# A nanobody against a Rieske domain

The target was a Rieske 2Fe-2S domain-containing protein from Myxococcota, possibly a single domain of it, and the binder was a nanobody.

Target sequence: MTPLASSLGGKCVARVSLAELQEKGMIRVEHPPFDVLVVWTDGEAHAIEDACNHAGASLAEGWLEDKGCVVCPMHGYVFELRTGKLLRPKGLCSDQRTYRAVIEGGEVAVYDDFSLVVK

Starting design: QVQLVESGGGLVQAGGSLRLSCAASGFTISTAIVHWYRQAPGKEREWVAAITVEYGVTHYADSVKGRFTISRDNAKNTVYLQMNSLKPEDTAVYYCNVEMKGPRGRKLEYWGQGTQVTVSS

Numbering runs sequentially along each chain, not by an antibody scheme. All structures and binding outcomes here were computed, and no affinity was measured.

The starting design met two patches of the target. Its CDR2 residues T52, Y55 and V57 rested on the target's P73–H75 loop. Its CDR3 ran along the target's W63–E65 strand, with G105 and K107 hydrogen-bonding to L64 backbone to backbone, while I33 of CDR1 lay against W63.

Each variant was made from the reference, the best design up to that point, and compared with it. Below, edited positions are the binder's and the residues they contact are the target's.

## T to S at position 31

T31 of CDR1 only grazed W63. Changing it to S made predicted binding about the same, and the reference stayed. S31 grazed W63 too, and binder V57 gained contact with M74. The lost methyl group had probably contributed little.

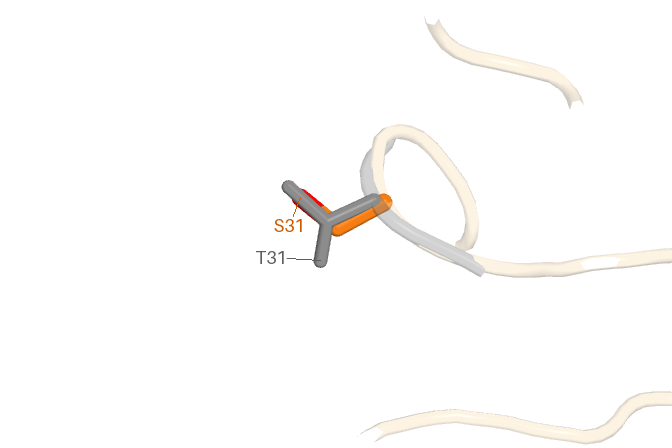
The T to S edit at position 31, with no target residue near enough to draw; close-ups show old side chains gray, new ones orange and target residues blue. Throughout, dashed lines are the polar contacts of just the one model drawn; the text counts only contacts that most of the models share.

## G to V at position 105, K to L at 107

Both old residues hydrogen-bonded to L64 through the backbone. K107 also lay against W63 and formed a salt bridge with E65. Predicted binding deteriorated versus the reference, and the pair was dropped. No reliable pose emerged. Leucine cannot form that salt bridge and branched valine may fit the strand poorly, but their effects could not be separated.

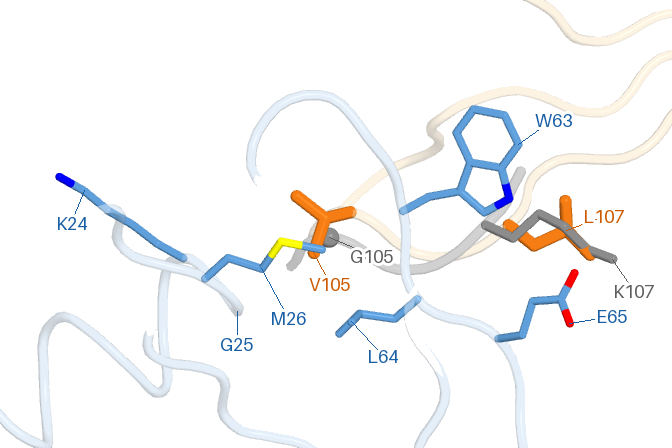
The edits G to V at 105 and K to L at 107, with target K24–M26 and W63–E65.

## G to A at position 105

G105 offered only its backbone hydrogen bond to L64. The A105 form was predicted to grip the target more tightly and became the reference.

A105 kept that bond, added a backbone bond to K24, and nestled against G25, M26 and L64. Elsewhere, binder H59 gained a hydrogen bond to the H75 backbone, and binder E99 one to W63. The methyl group probably filled a small nonpolar hollow while making the loop less flexible.

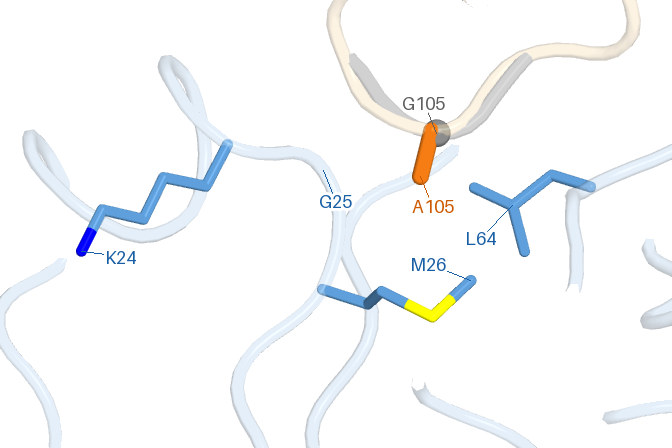
The G to A edit at 105, with target K24, G25, M26 and L64.

## I to R at position 33, V to T at 57, E to D at 99

I33 touched W63 and V57 touched H75. E99 hydrogen-bonded to W63 but sat near the like-charged E65. With these edits in place, the binder was predicted to bind far worse, and they were discarded. Without a dependable pose, contacts could not explain the loss or assign it to one edit.

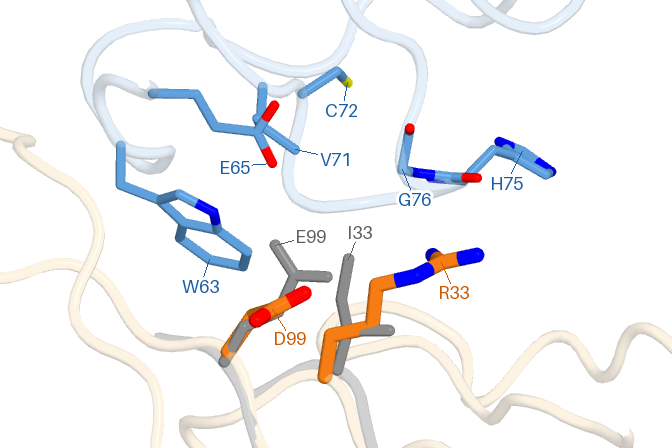
The edits I to R at 33 and E to D at 99, laid onto the earlier design's pose, with target W63, E65, V71, C72, H75 and G76.

## M to I at position 100

M100 of CDR3 merely brushed W63. For the I100 variant, predicted affinity declined, so M stayed. I100 brushed W63 as well, but neighboring E99 lost its hydrogen bond to that residue. Branching near the backbone may have shifted the loop, though the contacts gave little explanation.

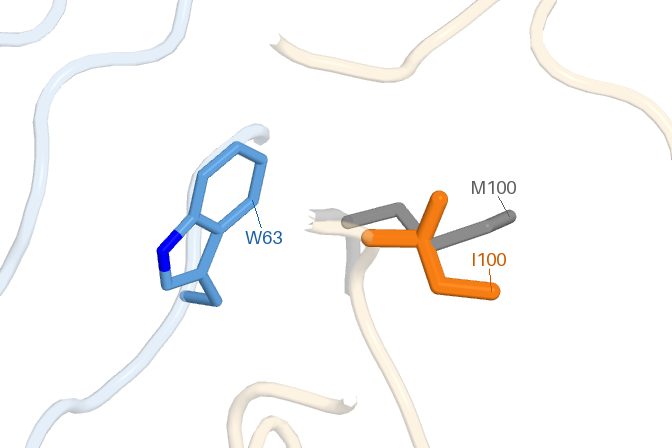
The M to I edit at 100, with target W63.

## I to T at position 33, M to R at 100, A to S at 105

I33 leaned on W63, M100 grazed it, and A105 sat against G25, M26 and L64. Swapped into the reference, the edits impaired predicted binding and were not kept.

S105 retained alanine's contacts and added a hydrogen bond to the K24 backbone. However, T33 only skimmed P73, R100 made no lasting contact, and binder H59 and E99 lost their hydrogen bonds. Thinner coverage of W63 may have outweighed the new bond.

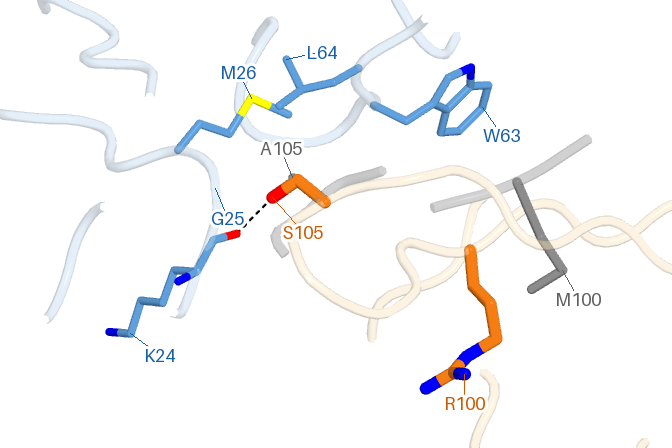
The edits A to S at 105 and M to R at 100, with target K24–M26, W63 and L64.

## E to D at position 99, R to L at 106

E99 hydrogen-bonded to W63. R106 lay on L64, hydrogen-bonded to T41 and formed a salt bridge with D66. The edits made no clear difference to predicted binding, and the reference stood.

D99 still touched W63 and remained near E65, while L106 kept only the L64 contact. Binder H59 now rested on H75 without its hydrogen bond. The lost polar interactions were perhaps worth little, as is common where water competes for them, or the edits offset each other.

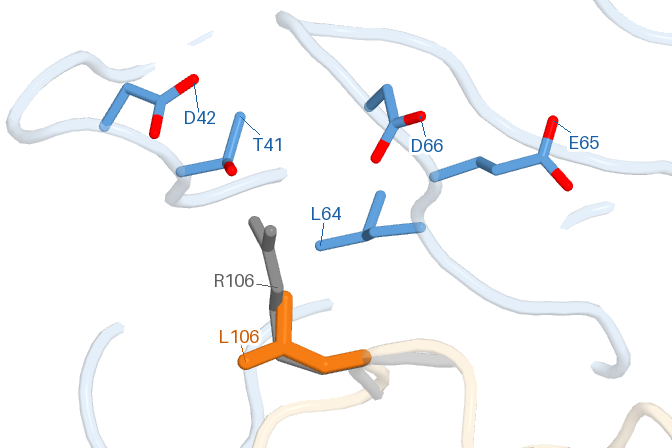
The R to L edit at 106, with target T41, D42 and L64–D66.

## Y to G at position 55

Y55 of CDR2 lay across P73 and M74. Predicted binding deteriorated sharply versus the reference, and Y was retained. G55 had no stable contact, and binder H59 and E99 lost their hydrogen bonds. Aromatic rings sit well against proline and methionine, so this one probably anchored CDR2 on the target loop.

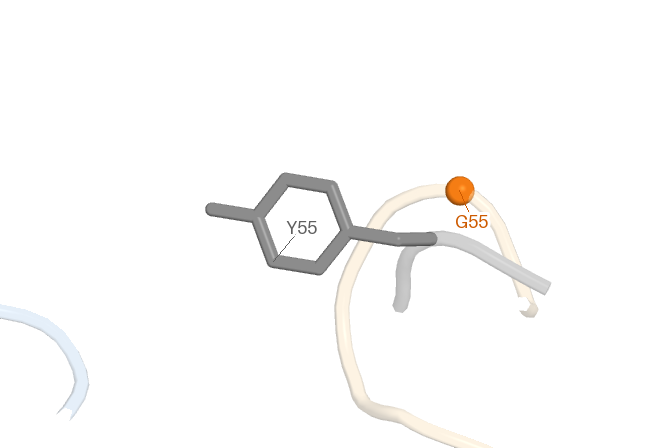
The Y to G edit at 55, with the old binder laid onto the new pose and no target residue near enough to draw.

## E to R at position 99

E99 touched and hydrogen-bonded to W63, close to the negative E65. The R99 form was predicted to grip less tightly and was set aside. R99 hardly reached W63 and formed no salt bridge with E65. Reversing the charge removed a possible repulsion, but the longer side chain apparently fitted less well.

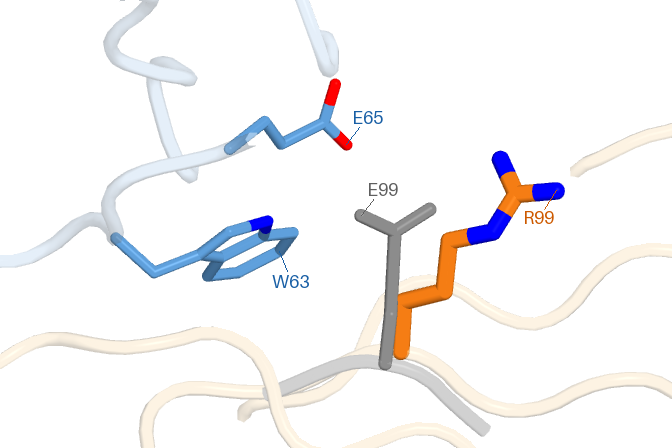
The E to R edit at 99, with target W63 and E65.

## Y to P at position 55, K to L at 101

Y55 covered P73 and M74. K101 lay along G62 and W63 and hydrogen-bonded to the A60 backbone. With both edits in place, the binder was expected to bind much worse, and neither was kept. No trustworthy pose was found. Losing the tyrosine ring had already proved costly in prediction, so the role of L101 remained unclear.

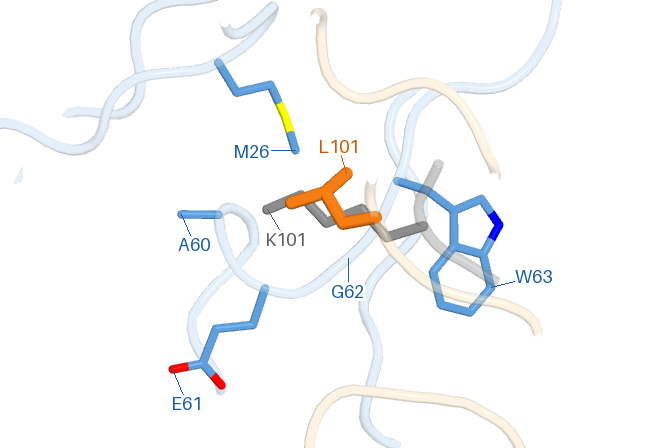
The K to L edit at 101, with target M26 and A60–W63.

## H to Y at position 59, R to K at 106, K to R at 107

H59 hydrogen-bonded to the H75 backbone. R106 engaged T41, L64 and D66, and K107 engaged W63, L64 and E65. For this variant, predicted affinity declined steeply, leaving the reference unchanged.

Y59 kept the hydrogen bond and rested on H75. K106 only grazed the target, and R107 held W63 and L64 but lost E65. Binder E99 lost its hydrogen bond too. Preserving charge did not preserve the salt bridges, probably because lysine and arginine differ in reach and shape, though no edit could be blamed alone.

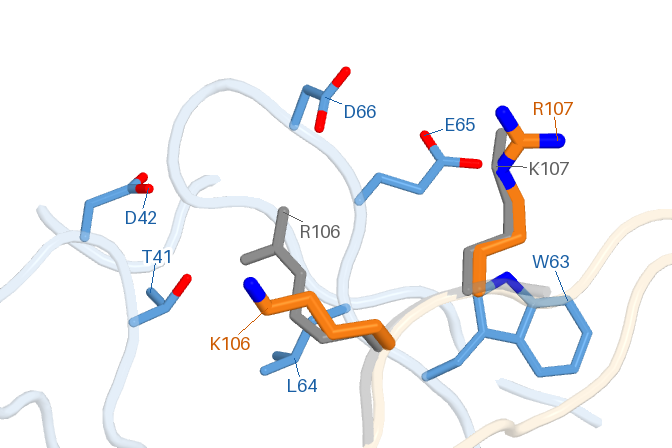
The edits K to R at 107 and R to K at 106, with target T41, D42 and W63–D66.

## T to F at position 52, V to Q at 57

T52 touched M74 and H75 and hydrogen-bonded to the M74 backbone, while V57 touched H75. Swapped into the reference, the pair severely impaired predicted binding and was discarded.

F52 met E61 and P73 instead, and Q57 had no persistent contact. Binder I33 reached P73, but Y55 lost both P73 and M74. The bulky ring may have pushed CDR2 off its seat, although Q57 could have contributed.

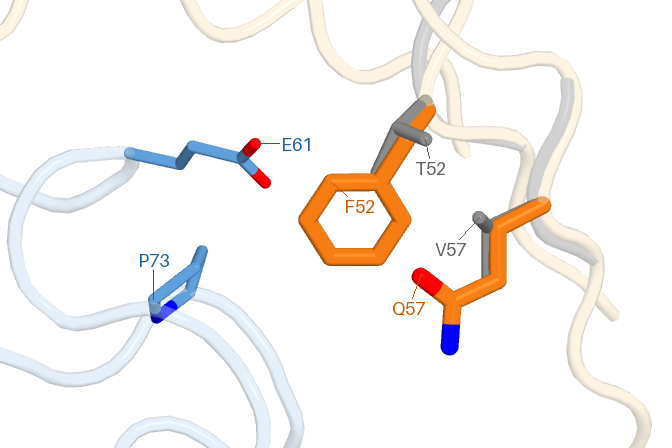
The edits T to F at 52 and V to Q at 57, with the old binder laid onto the new pose, and target E61 and P73.

## I to R at position 33, T to A at 52, R to H at 106

I33 touched W63, T52 held M74 and H75, and R106 engaged T41, L64 and D66. Together the edits made predicted binding stronger, and this variant became the reference.

R33 stretched across W63, P73, H75 and G76 and hydrogen-bonded to the M74 backbone, as T52 had done. A52 kept contact with M74, and H106 with L64. Binder V57 gained M74, while H59 and E99 touched the target without their hydrogen bonds. R33 had earlier appeared in a much poorer variant that retained T52. Alanine may have made room for it, but that variant differed elsewhere too.

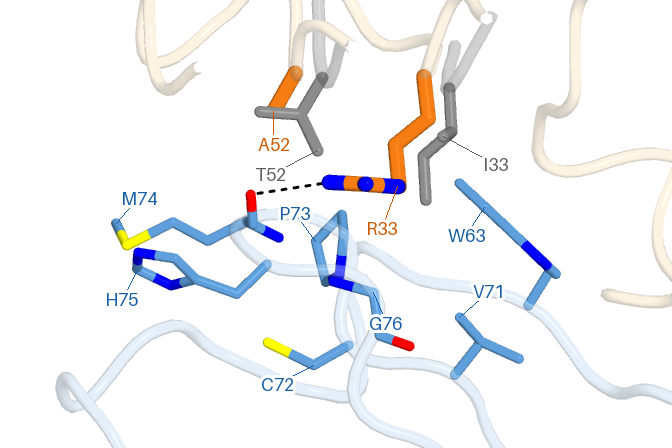
The edits I to R at 33 and T to A at 52, with target W63 and V71–G76.

## R to S at position 33

R33 spanned W63 and the P73–G76 loop. Predicted binding deteriorated versus the reference, so R stayed. S33 touched only W63. This lone edit suggested that arginine's reach mattered here, with its flat, hydrogen-bonding tip well suited to a site of rings and exposed backbone.

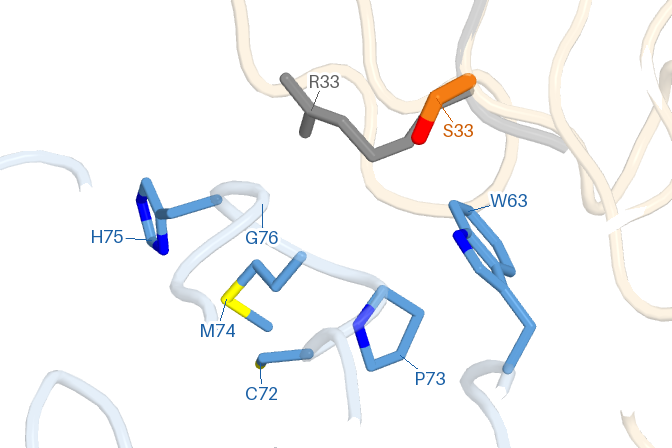
The R to S edit at 33, with target W63 and C72–G76.

## R to T at position 33, A to Y at 52, A to G at 105

R33 linked W63 to the target loop, A52 touched M74, and A105 lay against G25, M26 and L64. This form was predicted to grip far less tightly and was dropped. It yielded no credible pose. Earlier variants made all three edits suspect, since these shortened position 33, enlarged 52 and removed the methyl at 105.

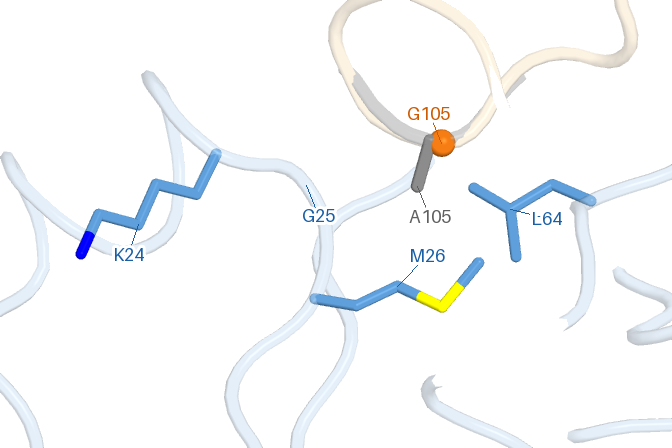
The A to G edit at 105, with target K24, G25, M26 and L64.

## T to D at position 31, R to K at 104, A to R at 105

T31 skimmed W63, R104 skimmed Q22–G25 and L64, and A105 occupied the hollow by M26. With these edits in place, the binder was predicted to bind far worse, and the reference stood.

D31 and K104 remained marginal. R105 kept M26 and L64 but lost K24 and G25, and hydrogen-bonded to the A60 backbone. Binder K101 lost its own bond there and formed a salt bridge with E61. Arginine was plausibly too large for the hollow, though it was not tested alone.

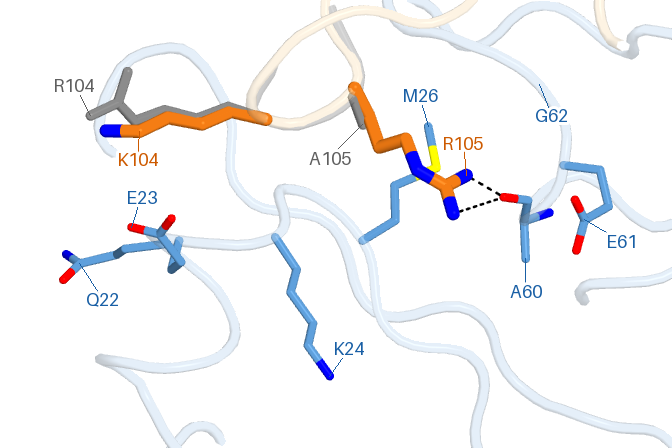
The edits A to R at 105 and R to K at 104, with target Q22–K24, M26 and A60–G62.

## H to S at position 59, E to D at 99

H59 rested on H75, and E99 touched W63 near the like-charged E65. For this variant, predicted affinity improved, and it became the reference.

S59 made no sustained contact. D99 kept W63 and was no longer close to E65, which may have eased repulsion. Yet D99 had stayed near E65 in an earlier variant that brought no gain, so any benefit probably depended on context, and S59 might equally have been responsible.

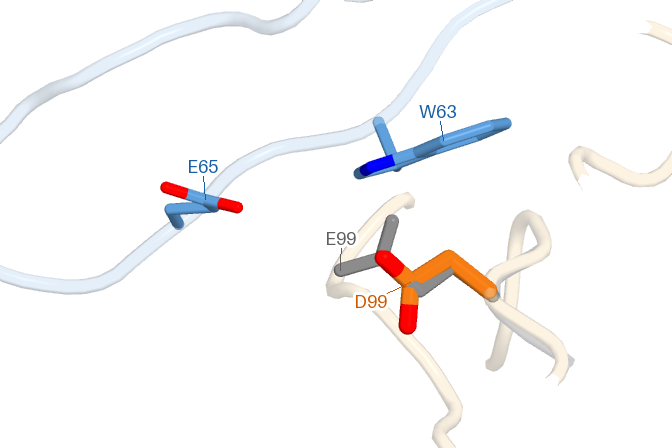
The E to D edit at 99, with target W63 and E65.

## The final design

That variant was the best overall, with a confidently modelled interface and predicted binding far better than the start's. It carried R33, A52, S59, D99, A105 and H106.

Final design: QVQLVESGGGLVQAGGSLRLSCAASGFTISTARVHWYRQAPGKEREWVAAIAVEYGVTSYADSVKGRFTISRDNAKNTVYLQMNSLKPEDTAVYYCNVDMKGPRAHKLEYWGQGTQVTVSS

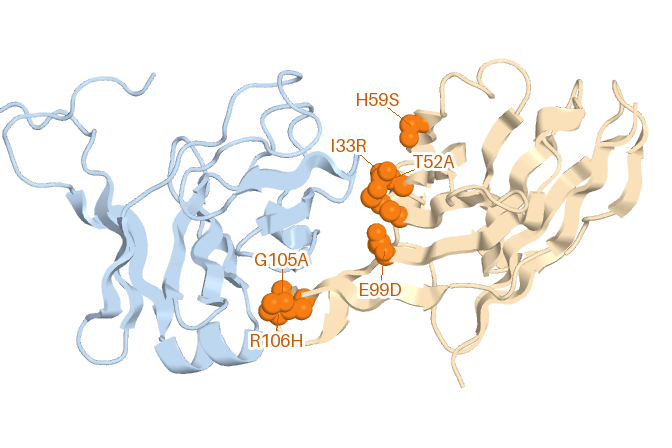
The whole final complex, with the target pale blue, the binder pale orange, and side chains that differ from the start as orange spheres.

## What the target wants from a binder

The predictions favored holding the target's P73–G76 loop and W63–E65 strand together. At the loop, they favored an aromatic Y55 over P73 and M74, and a long R33 reaching from W63 to the M74 backbone, accompanied by a small A52. Nonpolar V57 covered M74 and H75, while position 59 needed no direct contact.

Along the strand, they favored backbone hydrogen bonds to L64 from binder positions 105 and 107, with alanine at 105 filling the hollow by G25 and M26. K101 met the A60 backbone and K107 paired with E65, although neither was tested alone. An acidic residue at 99 was preferred to arginine, and methionine at 100 to isoleucine. Position 106 could forgo its salt bridge while still touching L64.

The predictions argued against removing the ring at 55 or shortening R33. Less certainly, since these came in combinations, they argued against bulk at 52 or 105, polar replacements at 57, and exchanging lysine and arginine at 106 and 107.